# Reading a nanobody interface on PqqA binding protein

The surface covered by this nanobody lay across helices and neighbouring loops of the PqqA binding protein from Acidocella, where hydrophobic side chains sat among acidic ones. All structures here were modelled, so every effect on binding should be read as a prediction, not a measurement.

Target sequence, possibly a single domain: MRVTGETVPRLRRGVRRQFDKARDTAVLMAPERVVVLDEIADAIVTACDGQRNIADIVALLAARYQAPVEEIDGDVREFLEGLAESALVTL

Starting nanobody: QVQLVESGGGLVQSGDSLRLSCTASGRSIGLNTVGWYRQAPGKRRELVADIRPSGSTNYADSVKGRFTISRDNTKDTVYLQMNSLKPEDTAVYYCNALNELRGEEYWGKGTQVTVSS

Structure prediction before any mutation:
């Protein structure tokens, strides 16, 4: 695991979140691809504001969804690491 | 892993109410969309209602206005309040939990609801 709770995730240059009217859902737009975001994925991406570290994001989501911090932490890290491997996020 | 246990089924008369519960153990289901499905004898399993992590709900047309789905994430429990029950509501009711983020889906073993006329 390459990330810590102090890591500040950022969308890579040229990647942005937007709402796709044709799909009626949020997506990440990148130069070469579009990634559909389910509700929790969208919440994670929206929380990545370049200022929040992973611990901040985890705390925000745990409070919103009334779920254990340790489980949210695992889900957030796994998702963001996947986006980083896809060159959508820097960690 | 998530294990789902349904309860609250039984035999009731037309017009009665029942409340089904689905309780999760193992992992929290707070990030899951949780749904109730039913299967009557000789019929396909059909969605009755679901509730998203946000609390947004969706209902089959046949149960709108009579059934209410709700969740209490502090208890990892989802409820289905079934009012004005009809004989055609007779079925085995299954709980389903879907974590779209992780691509993980779990089913309960079901609880029988029988509505006599």
């Amino acid at each position: 695991m390459r990330v810590t709770g102090e890591t500040v995730p950022r969308l890579r240059r040229g990647v942005r979140r937007q709402f796709d009217k044709a799909r009626d859902t949020a997506v990440l737009m990148a130069p070469e691809r579009v990634v559909v975001l389910d509700e929790i994925a969208d919440a994670i991406v929206t929380a990545c504001d370049g200022q929040r570290n992973i611990a901040d994001i985890v705390a925000l989501l745990a409070a919103r969804y009334q779920a254990p911090v340790e489980e949210i932490d695992g889900d957030v890290r796994e998702f963001l690491e996947g986006l980083a491997e896809s060159a959508l996020v820097t960690l | 892993q998530v294990q789902l246990v349904e309860s609250g089924g039984g035999l009731v008369q037309s017009g009665d109410s029942l409340r089904l519960s689905c309780t999760a153990s193992g992992r929290s289901i707070g990030l899951n969309t949780v749904g109730w499905y039913r299967q009557a004898p000789g019929k396909r399993r059909e969605l009755v209602a679901d509730i998203r992590p946000s609390g947004s709900t969706n209902y089959a047309d046949s149960v709108k206005g009579r059934f209410t789905i709700s969740r209490d994430n502090t208890k990892d429990t989802v409820y289905l309040q079934m009012n004005s029950l009809k004989p055609e509501d007779t079925a085995v009711y299954y709980c389903n939990a879907l974590n779209e983020l992780r691509g993980e889906e779990y089913w309960g073993k079901g609880t029988q609801v029988t509505v006599s006329s």

Numbering runs sequentially along each chain, without an antibody scheme. The target offered I40, A41, I44, Y65, I72 and F79 for packing, alongside the carboxylates of D38, E39, E71, D75 and E78. The binder met them mainly with its three variable loops, CDR1, CDR2 and CDR3. Each candidate was built on and compared with the reference, the best design up to that point.

## L31F, R52W and L101Y

Binder L31 (CDR1) packed against target I40, Y65, I72 and D75, R52 (CDR2) grazed target E39, and L101 (CDR3) lay against target I40, A41, I44, D75 and F79. Making all three aromatic was predicted to weaken binding greatly. No reliable pose emerged. The rings may have been too bulky, though none was tested alone.

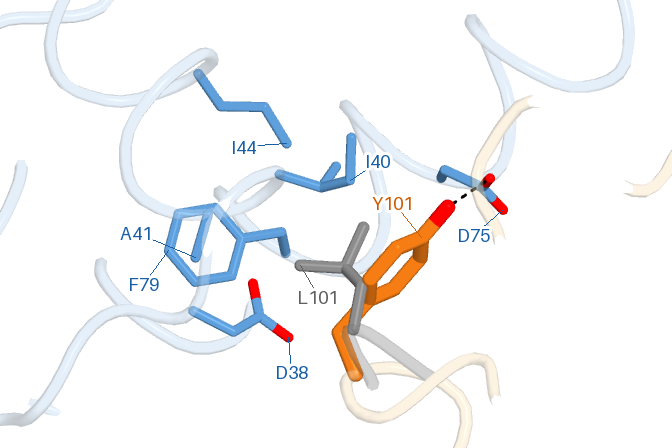
L101Y near target I40, A41, I44 and F79, with the old side chain gray, the new one orange and target residues blue. Only one of the repeated predictions is pictured each time, with dashes for its possible hydrogen bonds; the description keeps to bonds found in a majority of the models.

## N99R

In CDR3, N99 only brushed target D75. With arginine there, the candidate ranked lower. R99 formed salt bridges to target E71 and D75, but binder R27 lost its bridge to D75 and L101 left target I44. In this setting, the new contacts may have come at the expense of existing ones.

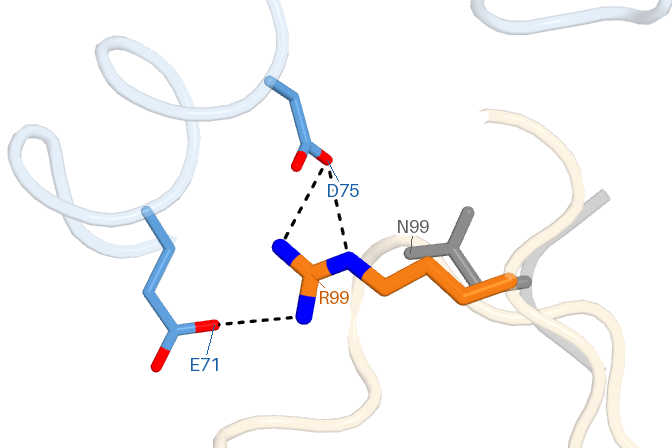
N99R beside target E71 and D75.

## S28R, S54T and E100N

S28 (CDR1) rested on target P68 and made a backbone hydrogen bond with E71. S54 (CDR2) hydrogen-bonded to target E39, and E100 (CDR3) pressed against the like-charged target D38. The modelled interaction became much weaker, and without a dependable pose the cause could not be traced.

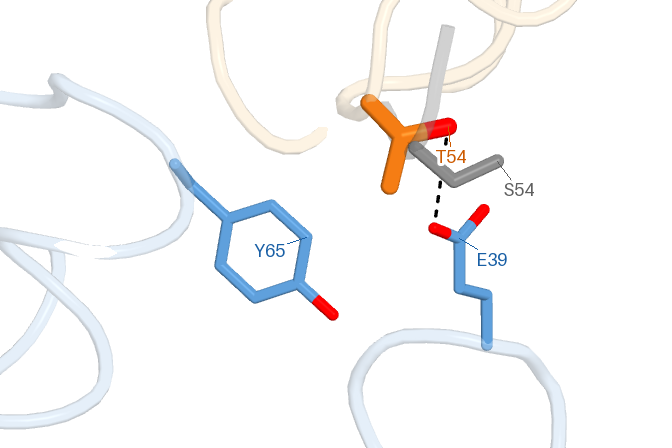
S54T with target E39 and Y65.

## L31F, P53L and S54Y

These changes enlarged L31, the hydrogen-bonding S54, and P53 of CDR2, which sat against target E39, I40 and Y65. This candidate ranked far lower and could not be placed with confidence. Crowding around target I40 and Y65 was one plausible cause.

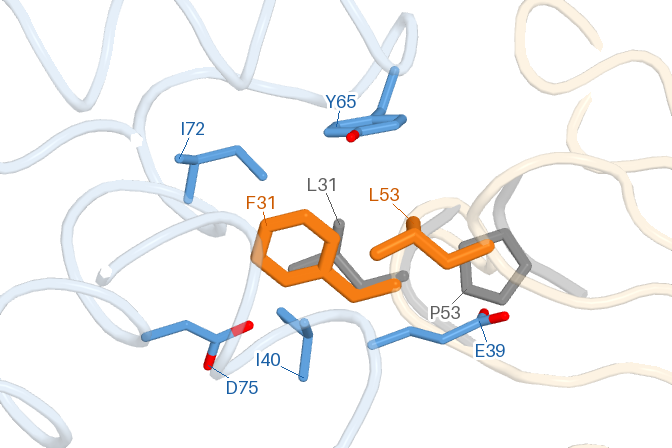
L31F and P53L among target E39, I40, Y65 and I72.

## G26R, R27W and S54K

In CDR1, G26 skimmed target E71, while R27 packed on E71 and paired with D75. S54 held target E39. Together the changes were predicted to weaken binding sharply. R26 found no lasting partner, W27 hardly reached E71, and K54 kept the backbone hydrogen bond to E39 but not the other. Binder S28 also lost its bond to E71. Several lost polar contacts probably contributed.

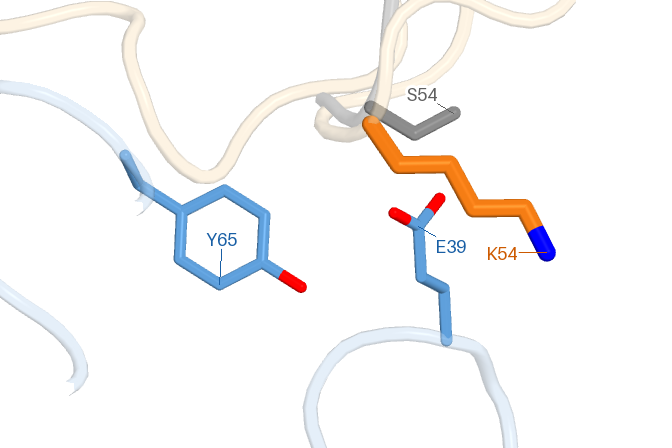
S54K next to target E39 and Y65.

## R27Y

Here only R27, the partner of target E71 and D75, was replaced. The modelled interaction got far weaker, leaving no trustworthy pose. Tyrosine cannot form a salt bridge, so a long, positive side chain probably mattered at this acidic edge.

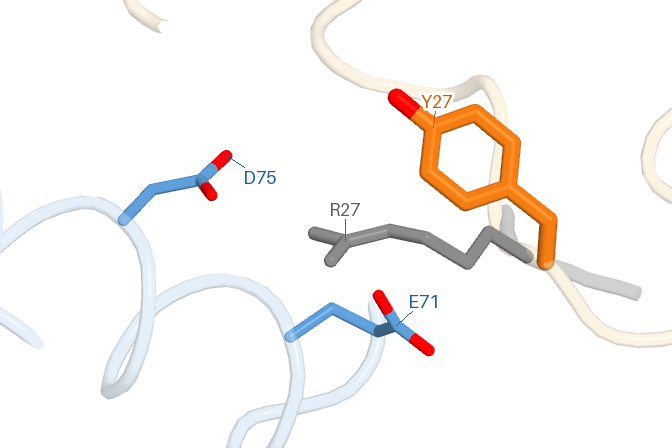
R27Y near target E71 and D75.

## R52K

R52 made only glancing contact with target E39. Lysine left the ranking essentially unchanged, and the starting design remained the reference. K52 touched E39 just as lightly, although binder L101 lost contact with target I40. Keeping the charge at a peripheral position apparently made little difference.

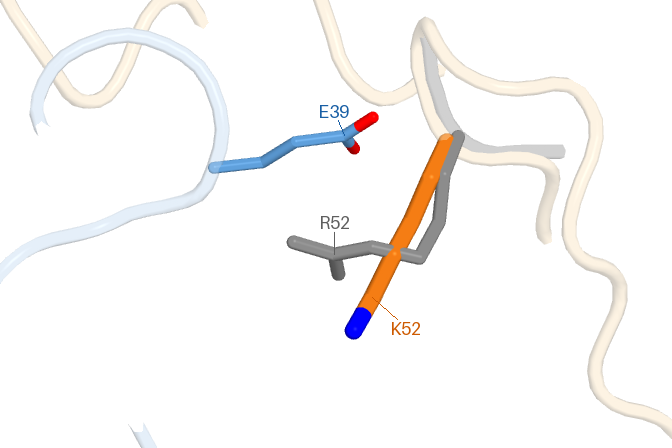
R52K beside target E39.

## N99R, E100Q and R102K

In CDR3, N99 brushed target D75, E100 lay against D38, and R102 formed salt bridges with D75 and E78. The combination was predicted to strengthen binding and became the reference.

R99 bridged to target E71 and D75. Q100 packed on target D38 and I40 and hydrogen-bonded to the E39 backbone, while K102 had no stable partner. Glutamine has nearly the shape of glutamate without its charge, so relief of repulsion was a likely contributor. Since N99R alone had ranked lower, its companions evidently mattered, but neither was isolated.

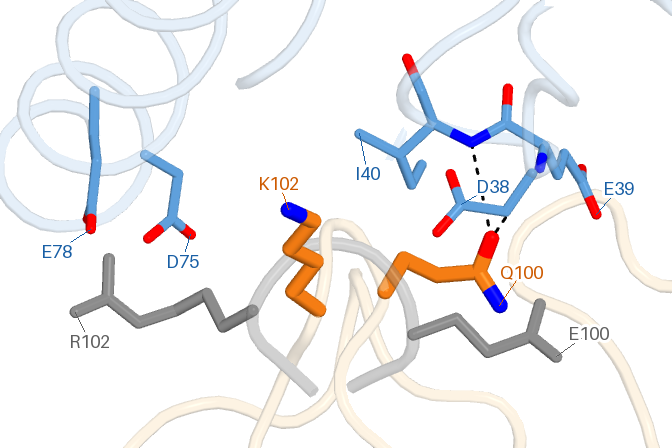
E100Q and R102K with target D38, E39, I40, D75 and E78.

## R27G, G30E and Q100E

R27 engaged target E71 and D75, G30 (CDR1) grazed Y65, and Q100 lay by D38, E39 and I40. The resulting candidate ranked far below the reference. G27 lost steady contact, E30 merely skimmed the target's Y65–A67 stretch, and E100 brought negative charge close to D38 and E39. Binder S28 and framework N73 also lost hydrogen bonds. Making the binder more negative probably suited this acidic surface poorly.

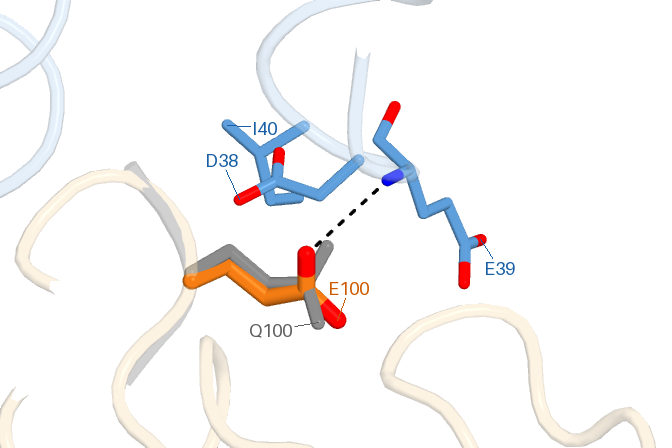
Q100E near target D38, E39 and I40.

## L101Q

L101 packed among target I40, A41, I44, D75 and F79, and now also made a backbone hydrogen bond with D38. Glutamine was predicted to weaken binding. It added hydrogen bonds to the backbone of target V36 and D38 but gave up I40, I44 and D75. The polar gains apparently did not repay the lost packing.

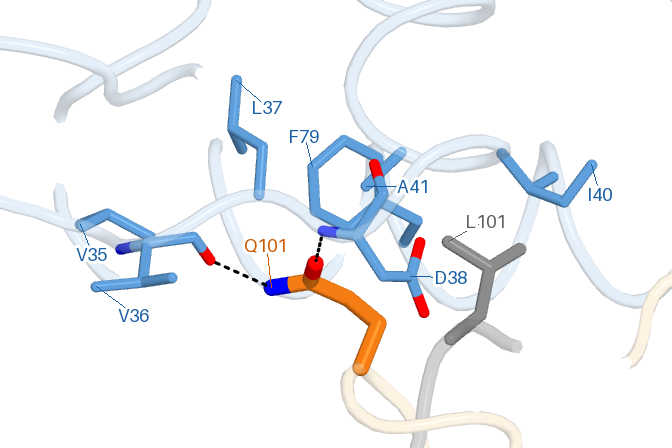
L101Q among target V36, D38, I40, A41 and F79.

## E104T

E104 in CDR3 had no persistent contact with the target. With threonine, the modelled interaction stayed about the same, and the change was not kept. T104 also made no steady contact, suggesting that removing an acid mattered little away from the target.

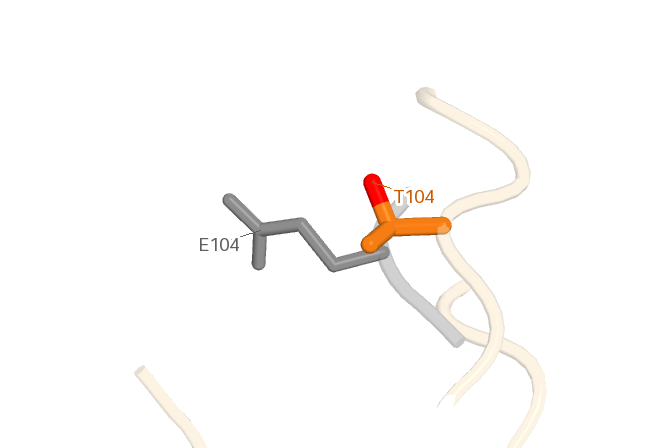
E104T, with no target residue near enough to draw.

## T33I

T33 in CDR1 likewise had no regular target partner. Isoleucine ranked higher and was carried forward. I33 made no steady contact either, and binder Q100 lost its hydrogen bond to target E39, so the contacts did not explain the gain. Better support for the loop was one possibility.

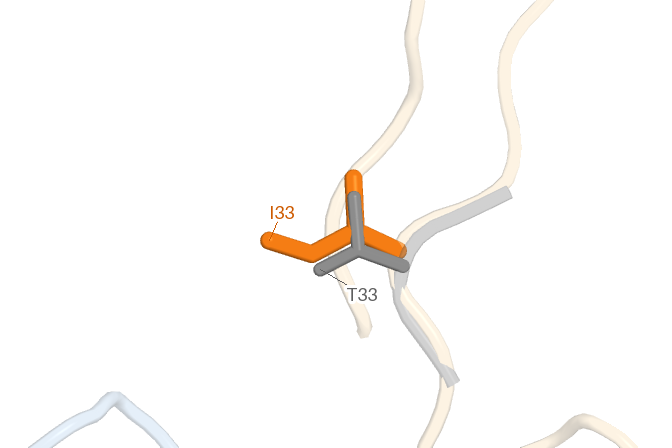
T33I, with no target residue within drawing range.

## N32M

The neighbouring N32 also lacked a lasting contact. On changing it to methionine, the modelled interaction got stronger, giving a new reference. M32 stayed off the target, but binder R27 gained a salt bridge to target E71 and Q100 regained its bond to E39. Meanwhile, binder R99 lost its bridge to E71 and S28 lost a hydrogen bond there. The benefit was probably indirect, perhaps through loop shape.

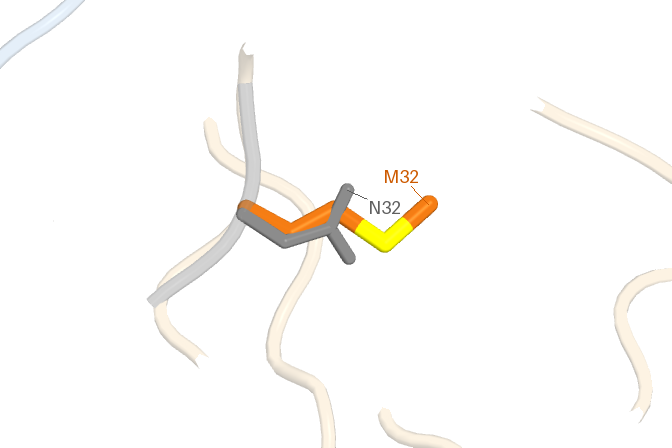
N32M, with no target residue close enough to show.

## G30P, P53L and R99D

G30 lightly touched target Y65 and A67, P53 packed on E39, I40 and Y65, and R99 paired with D75. A large weakening of binding was predicted, with no credible pose. Proline could have strained CDR1, leucine could have crowded the target, and aspartate could have repelled D75, but these effects were inseparable.

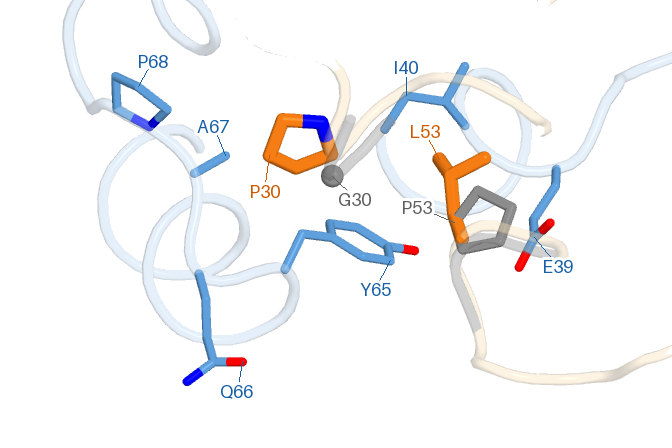
P53L and G30P by target E39, I40, Y65 and A67.

## S28N, R52H and K102R

S28 contacted target P68 and E71. In this reference, R52 formed a salt bridge with target E39, and K102 formed one with E78. The candidate ranked lower. N28 kept its contacts and added A67, R102 retained the E78 bridge, and H52 offered E39 only a hydrogen bond. That lost charge pair was a possible cause, though it was not tested separately.

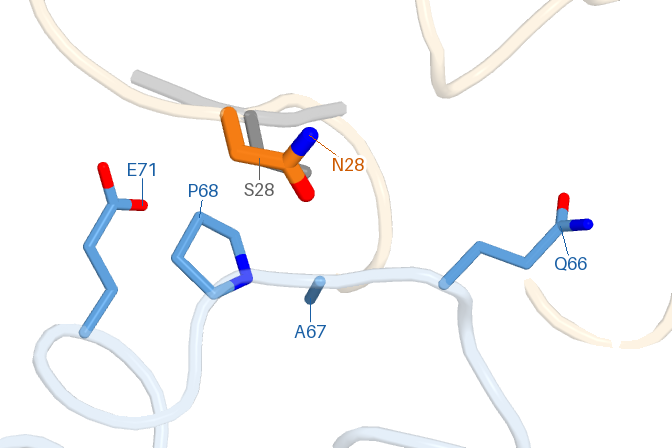
S28N near target Q66, A67, P68 and E71.

## R99L

R99 was salt-bridged to target D75. Leucine produced no appreciable change in predicted binding, and arginine was retained. L99 had no steady contact, while binder S28 regained a hydrogen bond to target E71. The bridge therefore seemed dispensable, consistent with the failure of N99R to help alone.

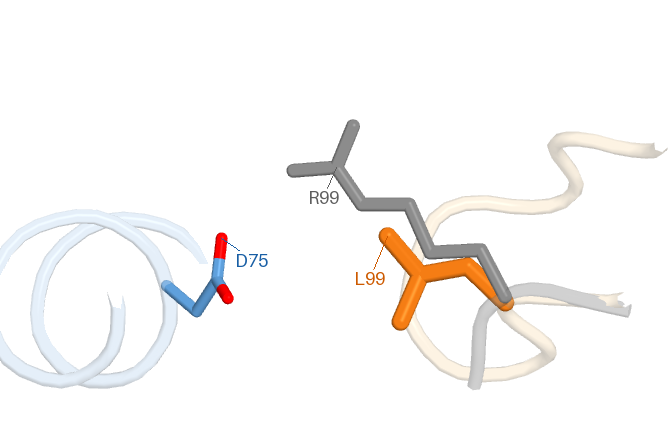
R99L beside target D75.

## L101S

L101 still occupied the patch around target I40, A41, I44 and F79. With serine, the modelled interaction became far weaker. S101 contacted only target D38, and neighbouring Q100 lost its contacts too. A small polar side chain probably left the patch unfilled and loosened the loop.

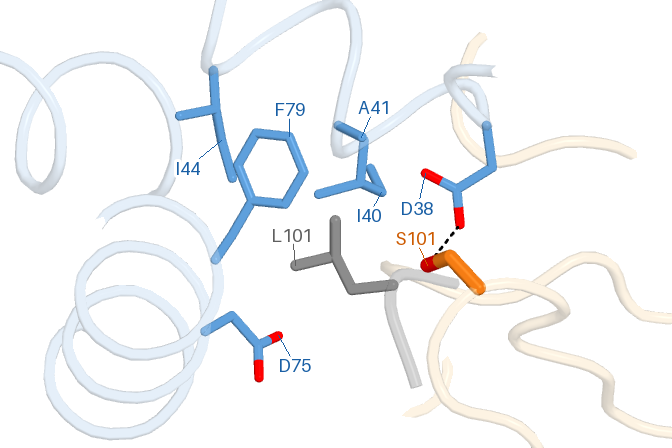
L101S with target D38, I40, A41, I44 and F79.

## L101V

The same leucine, which also reached target D75, was shortened to valine. This was predicted to weaken binding. V101 preserved the backbone bond with target D38 and the packing on I40, A41 and F79, but missed I44 and D75. Reach appeared to matter as well as hydrophobicity.

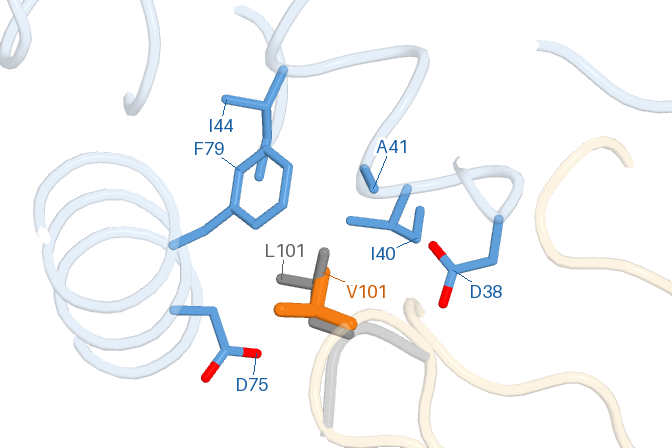
L101V among target I40, A41, I44, D75 and F79.

## S28W, L31V and L101I

S28 sat by target P68 and E71, L31 packed on I40, Y65 and I72, and L101 filled its usual patch. The candidate ranked much lower and yielded no convincing pose. Tryptophan's bulk or the branching near the backbone in valine and isoleucine may have spoiled the fit.

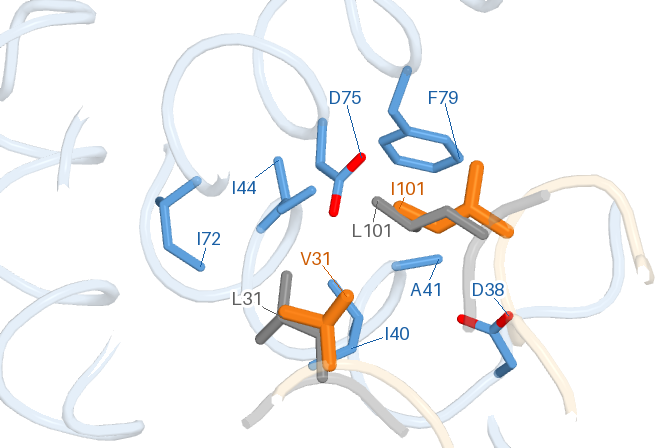
L101I and L31V with target I40, I44, I72 and F79.

## What this target wants from a binder

The best design carried N32M, T33I, N99R, E100Q and R102K. It ranked far higher than the start, with a confidently modelled interface.

Final nanobody: QVQLVESGGGLVQSGDSLRLSCTASGRSIGLMIVGWYRQAPGKRRELVADIRPSGSTNYADSVKGRFTISRDNTKDTVYLQMNSLKPEDTAVYYCNALRQLKGEEYWGKGTQVTVSS

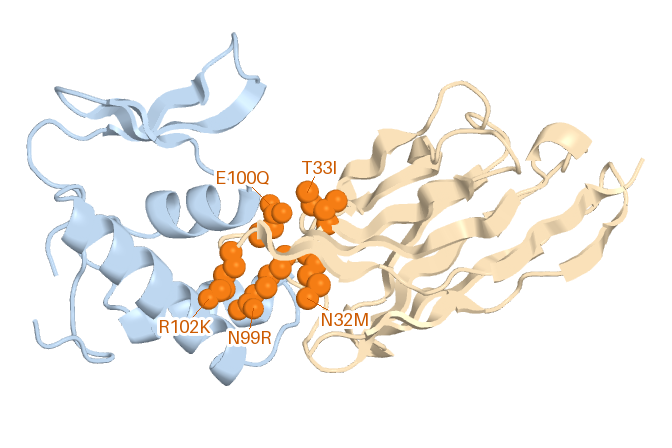
The final complex, with the target pale blue, the binder pale orange and side chains that differ from the start as orange spheres.

The predictions favored leucine at binder position 101, long and nonpolar enough to span target I40, A41, I44 and F79. Binder L31 and P53 covered the adjoining surface around target I40 and Y65, while the small S28 and S54 supplied hydrogen bonds to E71 and E39. These four were only changed in combinations, so their individual requirements remained less certain.

At the acidic rim, the predictions favored arginine at 27, facing target E71 and D75, and a neutral glutamine at 100, although its benefit was never isolated. Binder R52 and K102 paired with target E39 and E78, whereas the charge at 99 appeared optional. Hydrophobic residues at 32 and 33 helped without steadily touching the target.

The modelled results argued against losing R27, shortening L101 or making it polar, placing acids near the target's carboxylates, and loading the interface with several bulky side chains at once.